Designing an antibody against ribosomal protein uL14c

A protein surface that mixes oily side chains with lysines asks two things of a binder. Hydrophobic groups need to be covered closely enough to exclude water, while charged groups need either to stay wet or to find a partner. The site considered here, on large ribosomal subunit protein uL14c from Euglena longa, posed this problem across a set of beta strands and neighbouring loops. All the structures and binding effects described below were computed, not measured in a laboratory.

The target sequence: MIQTQTYLNVSDNSGAKKIMCISIISTKRKYAKIGDTIIAVVKKASPNKIIKKSMIVKALIIRTTKPLYRKHNNMYISFNENAAIIINTDNTLKGTNIFGPVPRELMNIGFTNLNSTAKLII

The starting antibody Fv: VH: QVQLVQSGAEVKKPGASVKVSCKAFGYTFTDYYMHWVRQAPGQGLEWVGWIYPDDGDTNYAQKFQGRVTMTRDTSISTAYMELSRLRSDDTAVYYCAREDEKKVAPEIWGQGTMVTVSS VL: DIQMTQSPSSVSASVGDRVTIACRASESILYILNWYQQRPGKAPQLLIYADGKLASGVPSRFSGSGSGTDFTLTINSLQPEDFATYYCQQINDGTWTFGGGTKLEIK

Predicted complex (target, then binder):
């Protein structure tokens, strides 16, 4: 379950490595899910990158440990981590490369360039 | 009880250096960012930088790059801020402040240390 | 660096008044902004953090809102203990940048 103070791994090459959720954008719910955007603080970052520790960033949740129901085949999918990618204020991707699997549900939400950046869509 | 206790007031001449200490009580010193903030008499607040005491990592405001050094001694739970090549406009009260990890904001402040730079 | 411009620099008001203090960022920032109250001769105290959350023990007459470049602190029904200086603070770029302060004086 993703809420304020939840830590997430960053699965892109933006420079951020770990972030902590501080606000969930555009929802009244306490918990965020795959496809939601959050505001987070950078807790771990690569050296010599524009993104530094303590910076506030906008991020898109791409993986959670909570099972995701797939109605069309009555199956569940879950991941071994909570993961996000960094996005700009205009919702474009900050990085050029996404690491690890990206659930197909994200393609239906309308984030541009995700098809061209993700290497594995499941 | 969580508390930050700073070293006493200092008077320095231009060109000298000053080292202000901030001793932490009542919490695990290495788990929290320590910030330094100054306030010239009658003026607003100005951020100097932070140190993360666990690994000694620092980040300084661009205005202070090259003149400030933040260090710590984890064995005595004490943070230090050293400002070199002092000028008269460095006269200010210097505060240490512990960042609350969950709020991402300072909640615990030291009492302040007056540093006066005069010839 | 992101600069914060705070207005007005001072305001004179009476007990019971509604007061609004503004901060403007030099560039668009996410809606995470801190507000502080400082009484004369004291260290600053946190009032509001993150997306407008009240710090512990802060009365509900204080509220913070805003996004992009424009942020406000509102004090409803001003009380005698509210006469102090107020600072906004951005943390978006990994540094702390304070506004210039707003001194709230009794009329």
């Amino acid at each position: 379950m993703i809420q304020t103070q939840t830590y997430l791994n960053v699965s892109d090459n933006s420079g951020a490595k770990k972030i902590m959720c501080i606000s969930i954008i555009s929802t009244k719910r306490k918990y965020a899910k795959i496809g939601d955007t959050i505001i987070a603080v950078v807790k771990k970052a690569s050296p010599n990158k524009i993104i530094k520790k303590s910076m506030i960033v906008k991020a898109l949740i791409i993986r959670t440990t909570k099972p995701l129901y797939r109605k069309h085949n009555n199956m569940y999918i879950s991941f071994n981590e909570n993961a996000a990618i960094i996005i700009n204020t205009d919702n474009t991707l900050k990085g050029t490369n996404i690491f690890g699997p990206v659930p197909r549900e994200l393609m239906n939400i309308g984030f541009t360039n995700l098809n061209s950046t993700a290497k594995l869509i499941i | 009880q969580v508390q930050l206790v700073q070293s006493g007031a200092e008077v320095k001449k231009p060109g000298a250096s000053v080292k202000v200490s901030c001793k932490a009580f009542g919490y695990t010193f290495t788990d929290y960012y320590m910030h330094w903030v100054r306030q010239a008499p009658g003026q607003g607040l100005e951020w100097v930088g932070w140190i993360y005491p666990d690994d000694g990592d620092t980040n300084y405001a661009q205005k202070f790059q090259g003149r400030v050094t933040m260090t710590r001694d984890t064995s005595i739970s004490t943070a230090y801020m050293e400002l070199s090549r002092l000028r008269s406009d460095d006269t200010a009260v210097y505060y240490c402040a512990r960042e609350d990890e969950k709020k991402v904001a300072p909640e615990i402040w030291g009492q302040g240390t007056m540093v006066t730079v005069s010839s | 660096d992101i600069q914060m411009t705070q207005s007005p620099s001072s305001v004179s008001a009476s007990v019971g008044d509604r007061v609004t203090i503004a901060c403007r960022a030099s560039e668009s920032i996410l809606y995470i902004l801190n507000w502080y109250q400082q009484r004369p001769g004291k260290a600053p105290q946190l009032l509001i953090y993150a997306d407008g959350k009240l710090a512990s023990g802060v009365p509900s007459r204080f509220s913070g809102s805003g996004s992009g470049t424009d942020f406000t602190l509102t004090i409803n029904s001003l009380q005698p203990e509210d006469f102090a200086t107020y600072y906004c603070q951005q943390i978006n770029d990994g540094t702390w940048t304070f506004g210039g302060g707003t001194k709230l004086e009794i009329k």

Binder residues carry H: for the heavy chain or L: for the light chain, and target residues have no prefix. Numbering runs sequentially along each chain rather than following an antibody scheme.

In the starting model, L:Leu30, L:Tyr31, L:Ile32 and L:Ile91 covered a hydrophobic patch that included the target's Ile22, Ile39 and Ile56. On the heavy chain, H:Asp55 and H:Asp57 formed salt bridges with Lys53, while CDR-H3 reached Gln5, Tyr7 and Val41. A script chose the edits, applying each set to the best design so far.

The first design combined H:Lys102Tyr with L:Asn92Gln, and per the model, binding moved upward. In CDR-H3, the lysine had rested against Gln5. The tyrosine kept that contact and also reached Met20, whose flexible, sulfur-containing side chain suits an aromatic ring. In CDR-L3, the glutamine preserved a backbone-to-backbone hydrogen bond with Ile56 and added a side-chain bond to that residue's backbone. Either change could have helped, and both were carried forward.

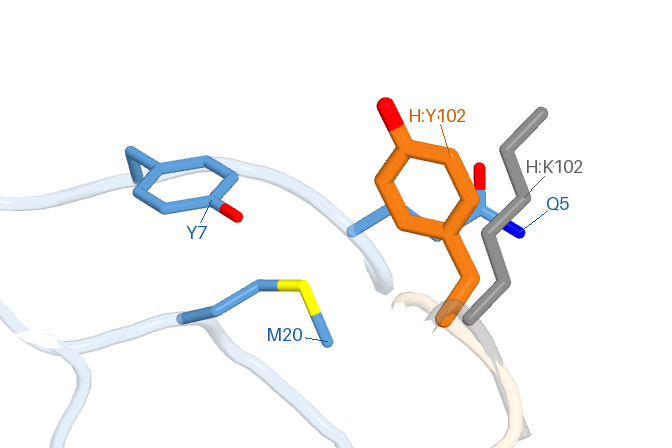
H:Lys102Tyr beside Gln5, Tyr7 and Met20, with the old side chain gray, the new one orange and the target's residues blue. These views use one predicted model apiece and draw its polar contacts as dashes; some don't hold up in repeat predictions, and the text doesn't count them.

The H:Tyr33Asp and L:Ile32Val substitutions together sharply reduced predicted affinity. In CDR-H1, the aspartate exchanged the tyrosine's contact with Ser54 for a salt bridge to Lys53, but H:Asp55 lost its own bridge to that lysine. In CDR-L1, the shorter valine met Ile56 instead of Ile22 and Ile39. H:Glu101 also lost its hydrogen bonds to Tyr7 and Lys43, suggesting a wider shift in the interface. Neither edit was kept.

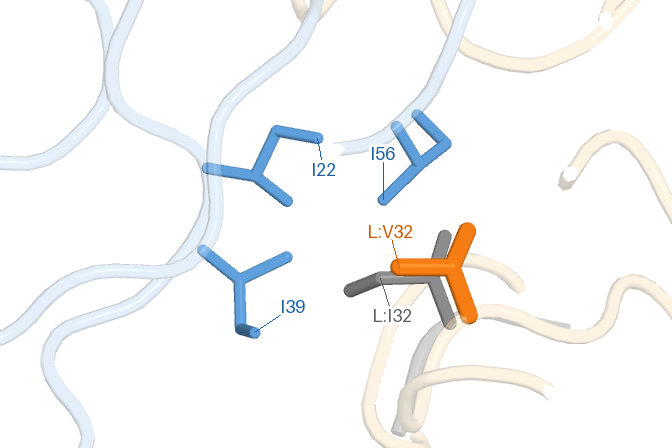
L:Ile32Val with the target's Ile22, Ile39 and Ile56.

Next, H:Asp57Trp and L:Leu30Phe were examined, and modelled binding was diminished. The tryptophan in CDR-H2 lay against Pro47 and Lys53, at the cost of the aspartate's salt bridge. The phenylalanine in CDR-L1 retained Ile39, Ile56 and Val57 and extended to Lys58 and Thr89. The extra surface may not have repaid the loss of a charge pair, and both edits were dropped.

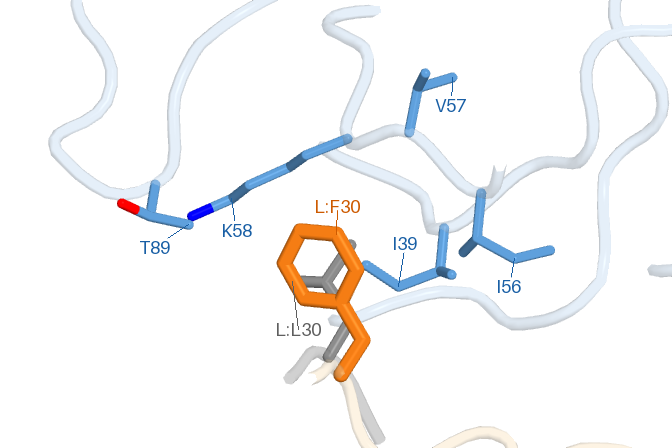
L:Leu30Phe among Ile39, Ile56, Val57, Lys58 and Thr89.

L:Thr95Asn seemed not to matter for predicted binding. Neither small polar side chain made lasting contact with the target from this CDR-L3 position. Contacts gained elsewhere, including a hydrogen bond from L:Tyr31 to Ser23, brought no evident benefit, and the threonine stayed.

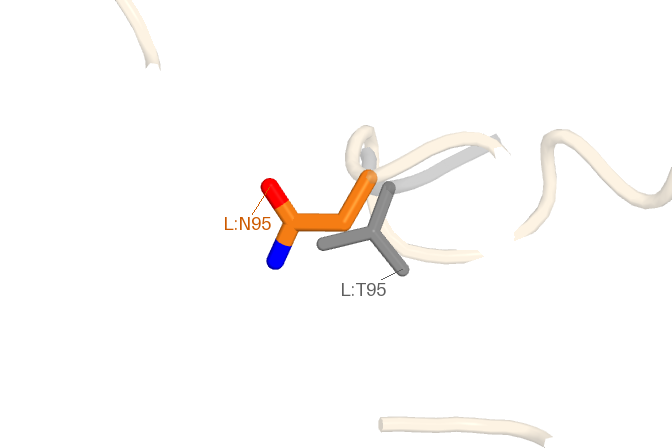
L:Thr95Asn, with no target residue close enough to draw.

After H:Tyr33Asp and L:Gly52Thr, computed binding moved steeply downward. The tyrosine had touched Ser54, while the CDR-L2 glycine had no regular target partner. The edited antibody could not be placed reliably, so no new contacts could explain the loss. Aspartate at H:33 had now appeared in two large declines, making it a suspect, though it was never tested alone. The pair was discarded.

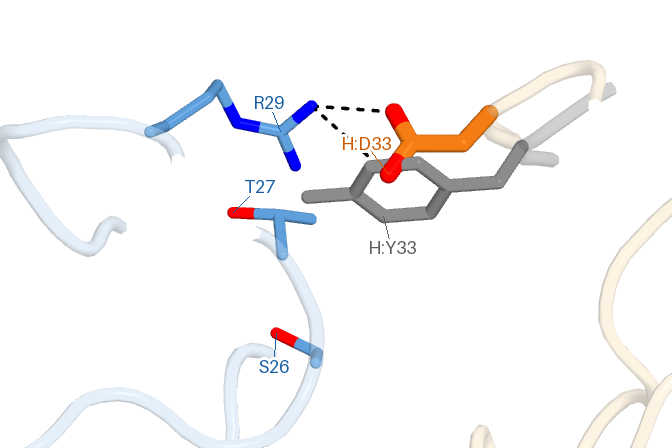
H:Tyr33Asp, with the old binder laid onto the new pose and Ser26, Thr27 and Arg29 drawn.

The L:Gln92Asn substitution was roughly neutral for predicted affinity. Restoring the original asparagine removed the side-chain hydrogen bond to Ile56 but left the bond between the backbones. Because this design differed from the start only by H:Tyr102, it suggested that the tyrosine supplied much of the first gain. The best design so far retained its glutamine.

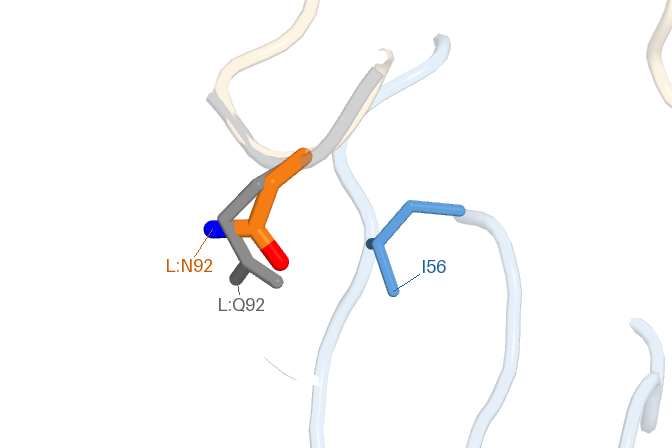
L:Gln92Asn next to Ile56.

When H:Val104Phe was examined, expected binding was greatly diminished. This CDR-H3 valine had nestled against Ile22 and Val41. Phenylalanine touched both and added Met20, but H:Tyr102 lost Met20, and H:Glu101 lost its hydrogen bonds to Tyr7 and Lys43. The larger ring probably made room for itself by displacing its neighbours in the loop. Valine remained.

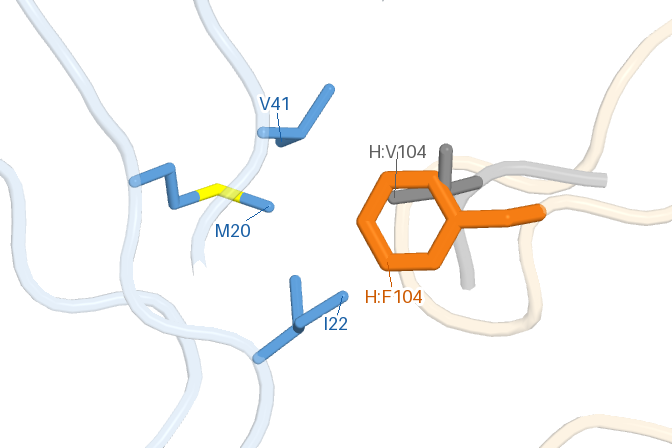
H:Val104Phe with Met20, Ile22 and Val41.

L:Ala50Trp seemed to hurt predicted binding badly. The CDR-L2 alanine had only grazed Ile22, whereas tryptophan pressed against both Ile22 and Thr4. Meanwhile, L:Leu30 came away from Ile56 and Val57, and L:Tyr31 from Ile39. The bulky indole may have propped CDR-L1 off the hydrophobic patch, and the edit was dropped.

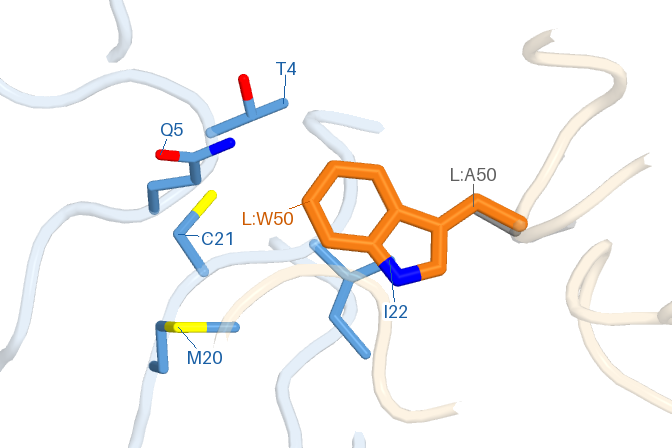
L:Ala50Trp with Thr4, Gln5, Met20, Cys21 and Ile22.

With L:Ile32Phe, modelled binding fell far below that of the best design so far. Isoleucine had fitted against Ile22 and Ile39, but the phenylalanine variant gave no trustworthy arrangement of the complex. Together with the earlier valine design, this hinted that the position needed a particular shape as well as hydrophobicity. Isoleucine was retained.

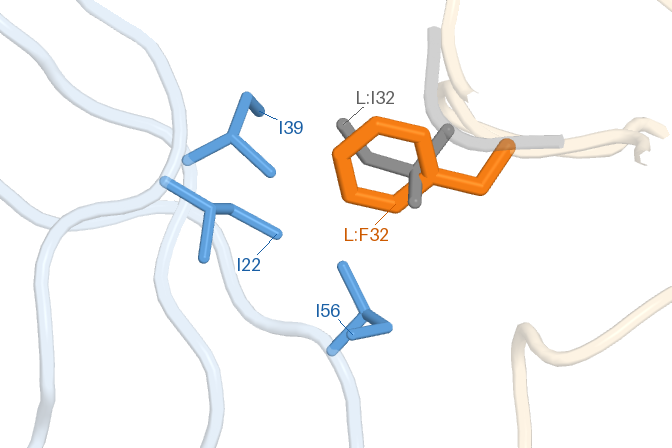
L:Ile32Phe with Ile22, Ile39 and Ile56.

The H:Tyr33Arg and L:Asp93Leu substitutions left predicted affinity about the same. Where tyrosine had leaned on Ser54, arginine hydrogen-bonded to it and lay along Lys53, but also brought positive charge near Lys43 and Lys53. Those effects may have offset each other. In CDR-L3, leucine only brushed Met55, as aspartate had, and some CDR-L1 packing was lost. Neither edit was adopted.

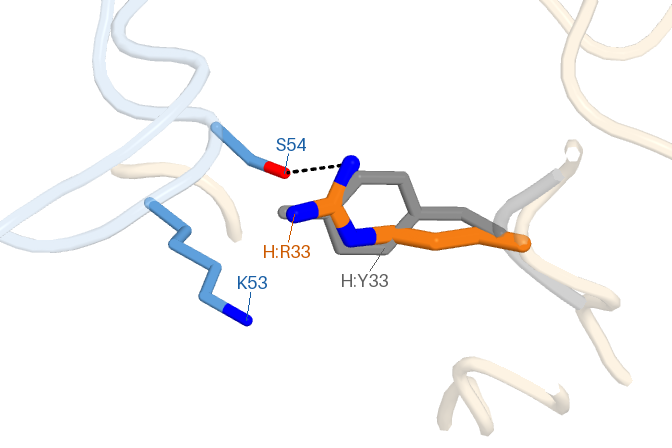
H:Tyr33Arg beside Lys53 and Ser54.

H:Val104Pro and L:Ile91Leu were examined together, and computed binding was much diminished. Proline held on to Ile22 but lost Val41, while the CDR-L3 leucine touched Ile56 as isoleucine had. As with phenylalanine at H:104, H:Glu101 parted from Tyr7 and H:Tyr102 from Met20. Proline's constrained backbone may have reshaped CDR-H3, although the leucine could have contributed to the loss. Both were set aside.

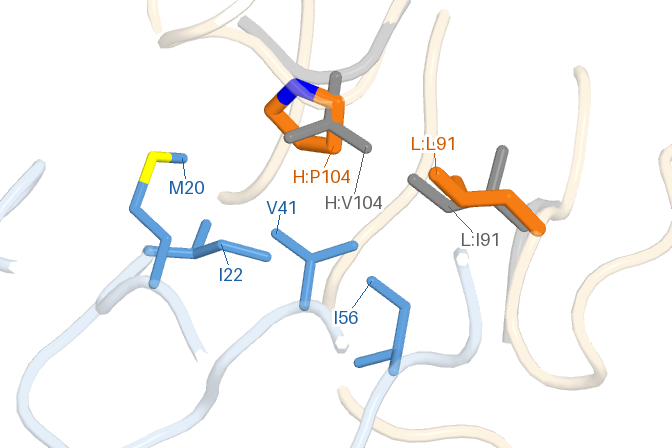
H:Val104Pro and L:Ile91Leu with Met20, Ile22, Val41 and Ile56.

H:Glu107Asp seemed to help predicted binding slightly. The edit shortened a CDR-H3 side chain while preserving its charge. Neither residue engaged the target consistently, so the contacts did not explain the gain. The aspartate was carried forward.

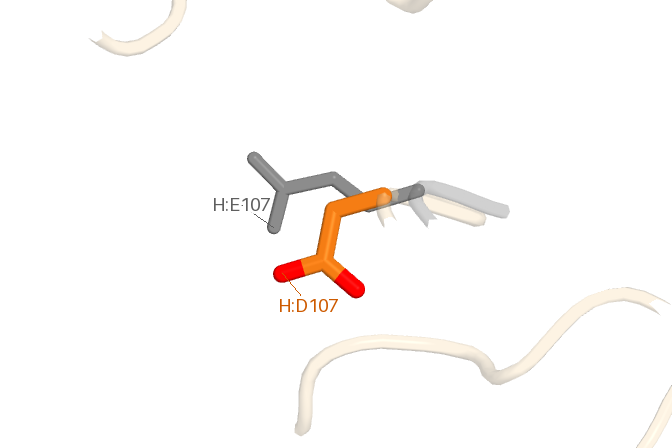
H:Glu107Asp, with no target residue near enough to show.

Following H:Glu101Val and L:Asp93Val, binding dropped sharply in the model. The glutamate had hydrogen-bonded to Tyr7 through its side chain and to Lys43 through its backbone, while the aspartate had merely skimmed Met55. No dependable structure of the new complex emerged. Valine cannot make the side-chain bond to Tyr7, a plausible cause of the decline, but the two edits were not separated. Neither was kept.

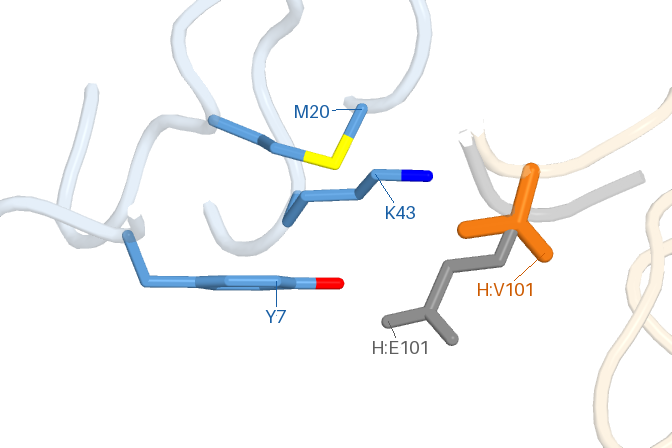
H:Glu101Val with Tyr7, Met20 and Lys43.

The H:Asp55Tyr substitution was about neutral with respect to predicted affinity. A salt bridge from CDR-H2 to Lys53 gave way to a glancing contact, and H:Trp50 settled against the lysine. With H:Asp57 still supplying a negative charge, this particular bridge may have been dispensable. The aspartate stayed in place.

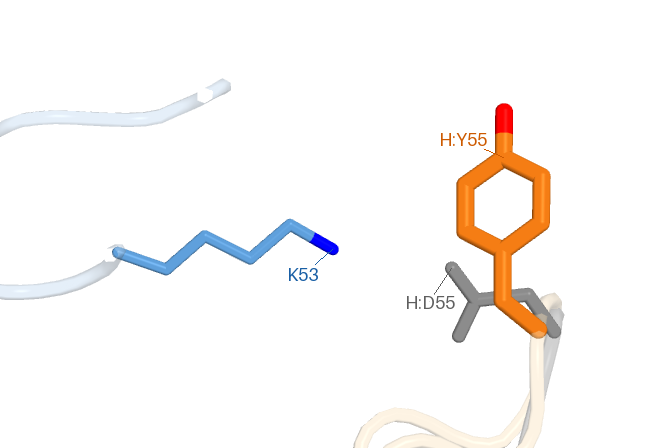
H:Asp55Tyr beside Lys53.

L:Gln92Asn was examined again, now in a design containing H:Asp107, and modelled binding was diminished. Asparagine kept the backbone pairing and touched Ile56, but lacked the longer glutamine's side-chain hydrogen bond. Since the same edit had been neutral earlier, the value of that bond remained uncertain, and the contacts did not account for the differing outcomes. Glutamine was kept.

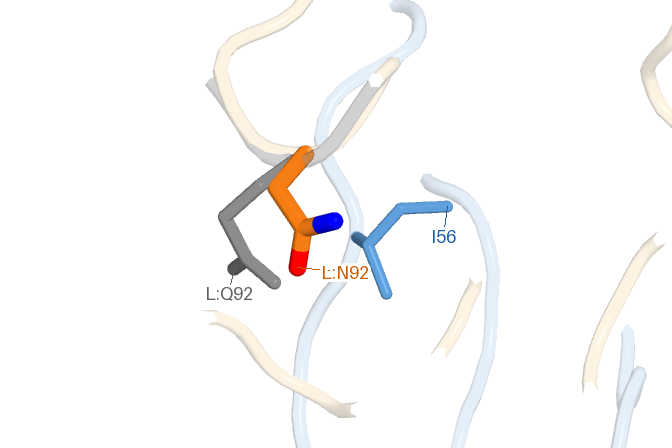
L:Gln92Asn and the target's Ile56.

L:Tyr31Pro seemed to help binding in the prediction. The CDR-L1 tyrosine had touched Ile25 and Ile39, and proline kept only Ile39, so added contact was not the explanation. Proline restricts backbone motion and may have steadied the loop between L:Leu30 and L:Ile32, both of which lay on the hydrophobic patch. It became part of the best design so far.

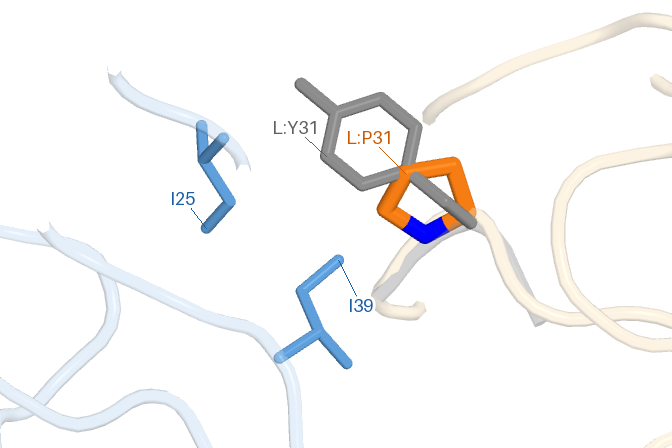
L:Tyr31Pro with Ile25 and Ile39.

After H:Tyr32Asn and H:Tyr52Asp, computed binding edged slightly upward. Neither tyrosine had held a steady contact with the target, nor did the new CDR-H1 asparagine. The CDR-H2 aspartate, however, joined H:Asp55 and H:Asp57 in pairing with Lys53, and H:Tyr33 came to rest against that lysine. The added salt bridge was a likely contributor, though neither edit was tried alone. Both were kept.

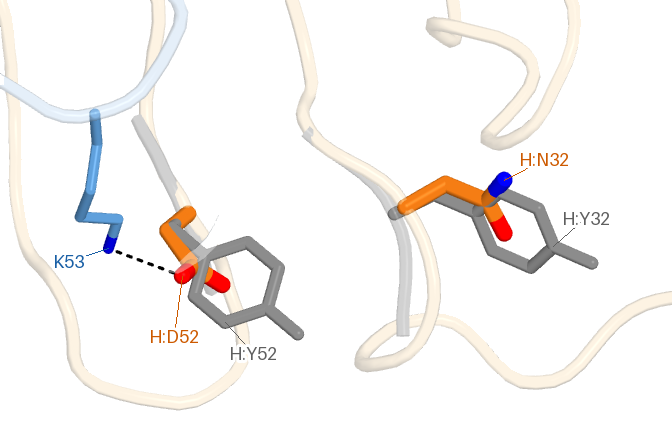
H:Tyr52Asp and H:Tyr32Asn, shown with Lys53.

That design was the best overall, carrying H:Tyr32Asn, H:Tyr52Asp, H:Lys102Tyr, H:Glu107Asp, L:Tyr31Pro and L:Asn92Gln. It was predicted to bind far better than the starting antibody, and its interface was modelled with confidence.

The final sequence: VH: QVQLVQSGAEVKKPGASVKVSCKAFGYTFTDNYMHWVRQAPGQGLEWVGWIDPDDGDTNYAQKFQGRVTMTRDTSISTAYMELSRLRSDDTAVYYCAREDEYKVAPDIWGQGTMVTVSS VL: DIQMTQSPSSVSASVGDRVTIACRASESILPILNWYQQRPGKAPQLLIYADGKLASGVPSRFSGSGSGTDFTLTINSLQPEDFATYYCQQIQDGTWTFGGGTKLEIK

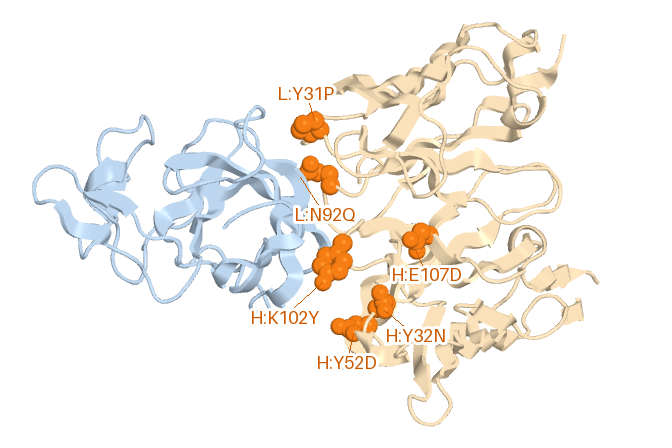
The whole final complex, with the target pale blue, the binder pale orange and the side chains that differ from the start as orange spheres.

Over the target's Ile22, Ile39 and Ile56, the predictions favored aliphatic side chains of moderate size: L:Leu30, L:Pro31, L:Ile32 and L:Ile91. Beside them, L:92 paired with the backbone of Ile56, and glutamine there did at least as well as asparagine. In CDR-H3, the favored arrangement had H:Glu101 hydrogen-bonding to Tyr7 and Lys43, an aromatic H:Tyr102 against Gln5 and Met20, and a compact H:Val104 on Val41. Around Lys53, the predictions favored an acidic cluster at H:52, H:55 and H:57, although H:55 tolerated tyrosine.

The clearest things to avoid were large aromatic side chains at H:104, L:32 and L:50, each of which sharply lowered predicted binding on its own. Aspartate at H:33, tryptophan at H:57, valine at H:101 or L:32, and proline at H:104 were also suspect, but only from paired edits. Overall, the predictions favored a close fit over the hydrophobic strands and acidic partners for Lys53, with new contacts most useful when they left the existing packing and hydrogen bonds intact.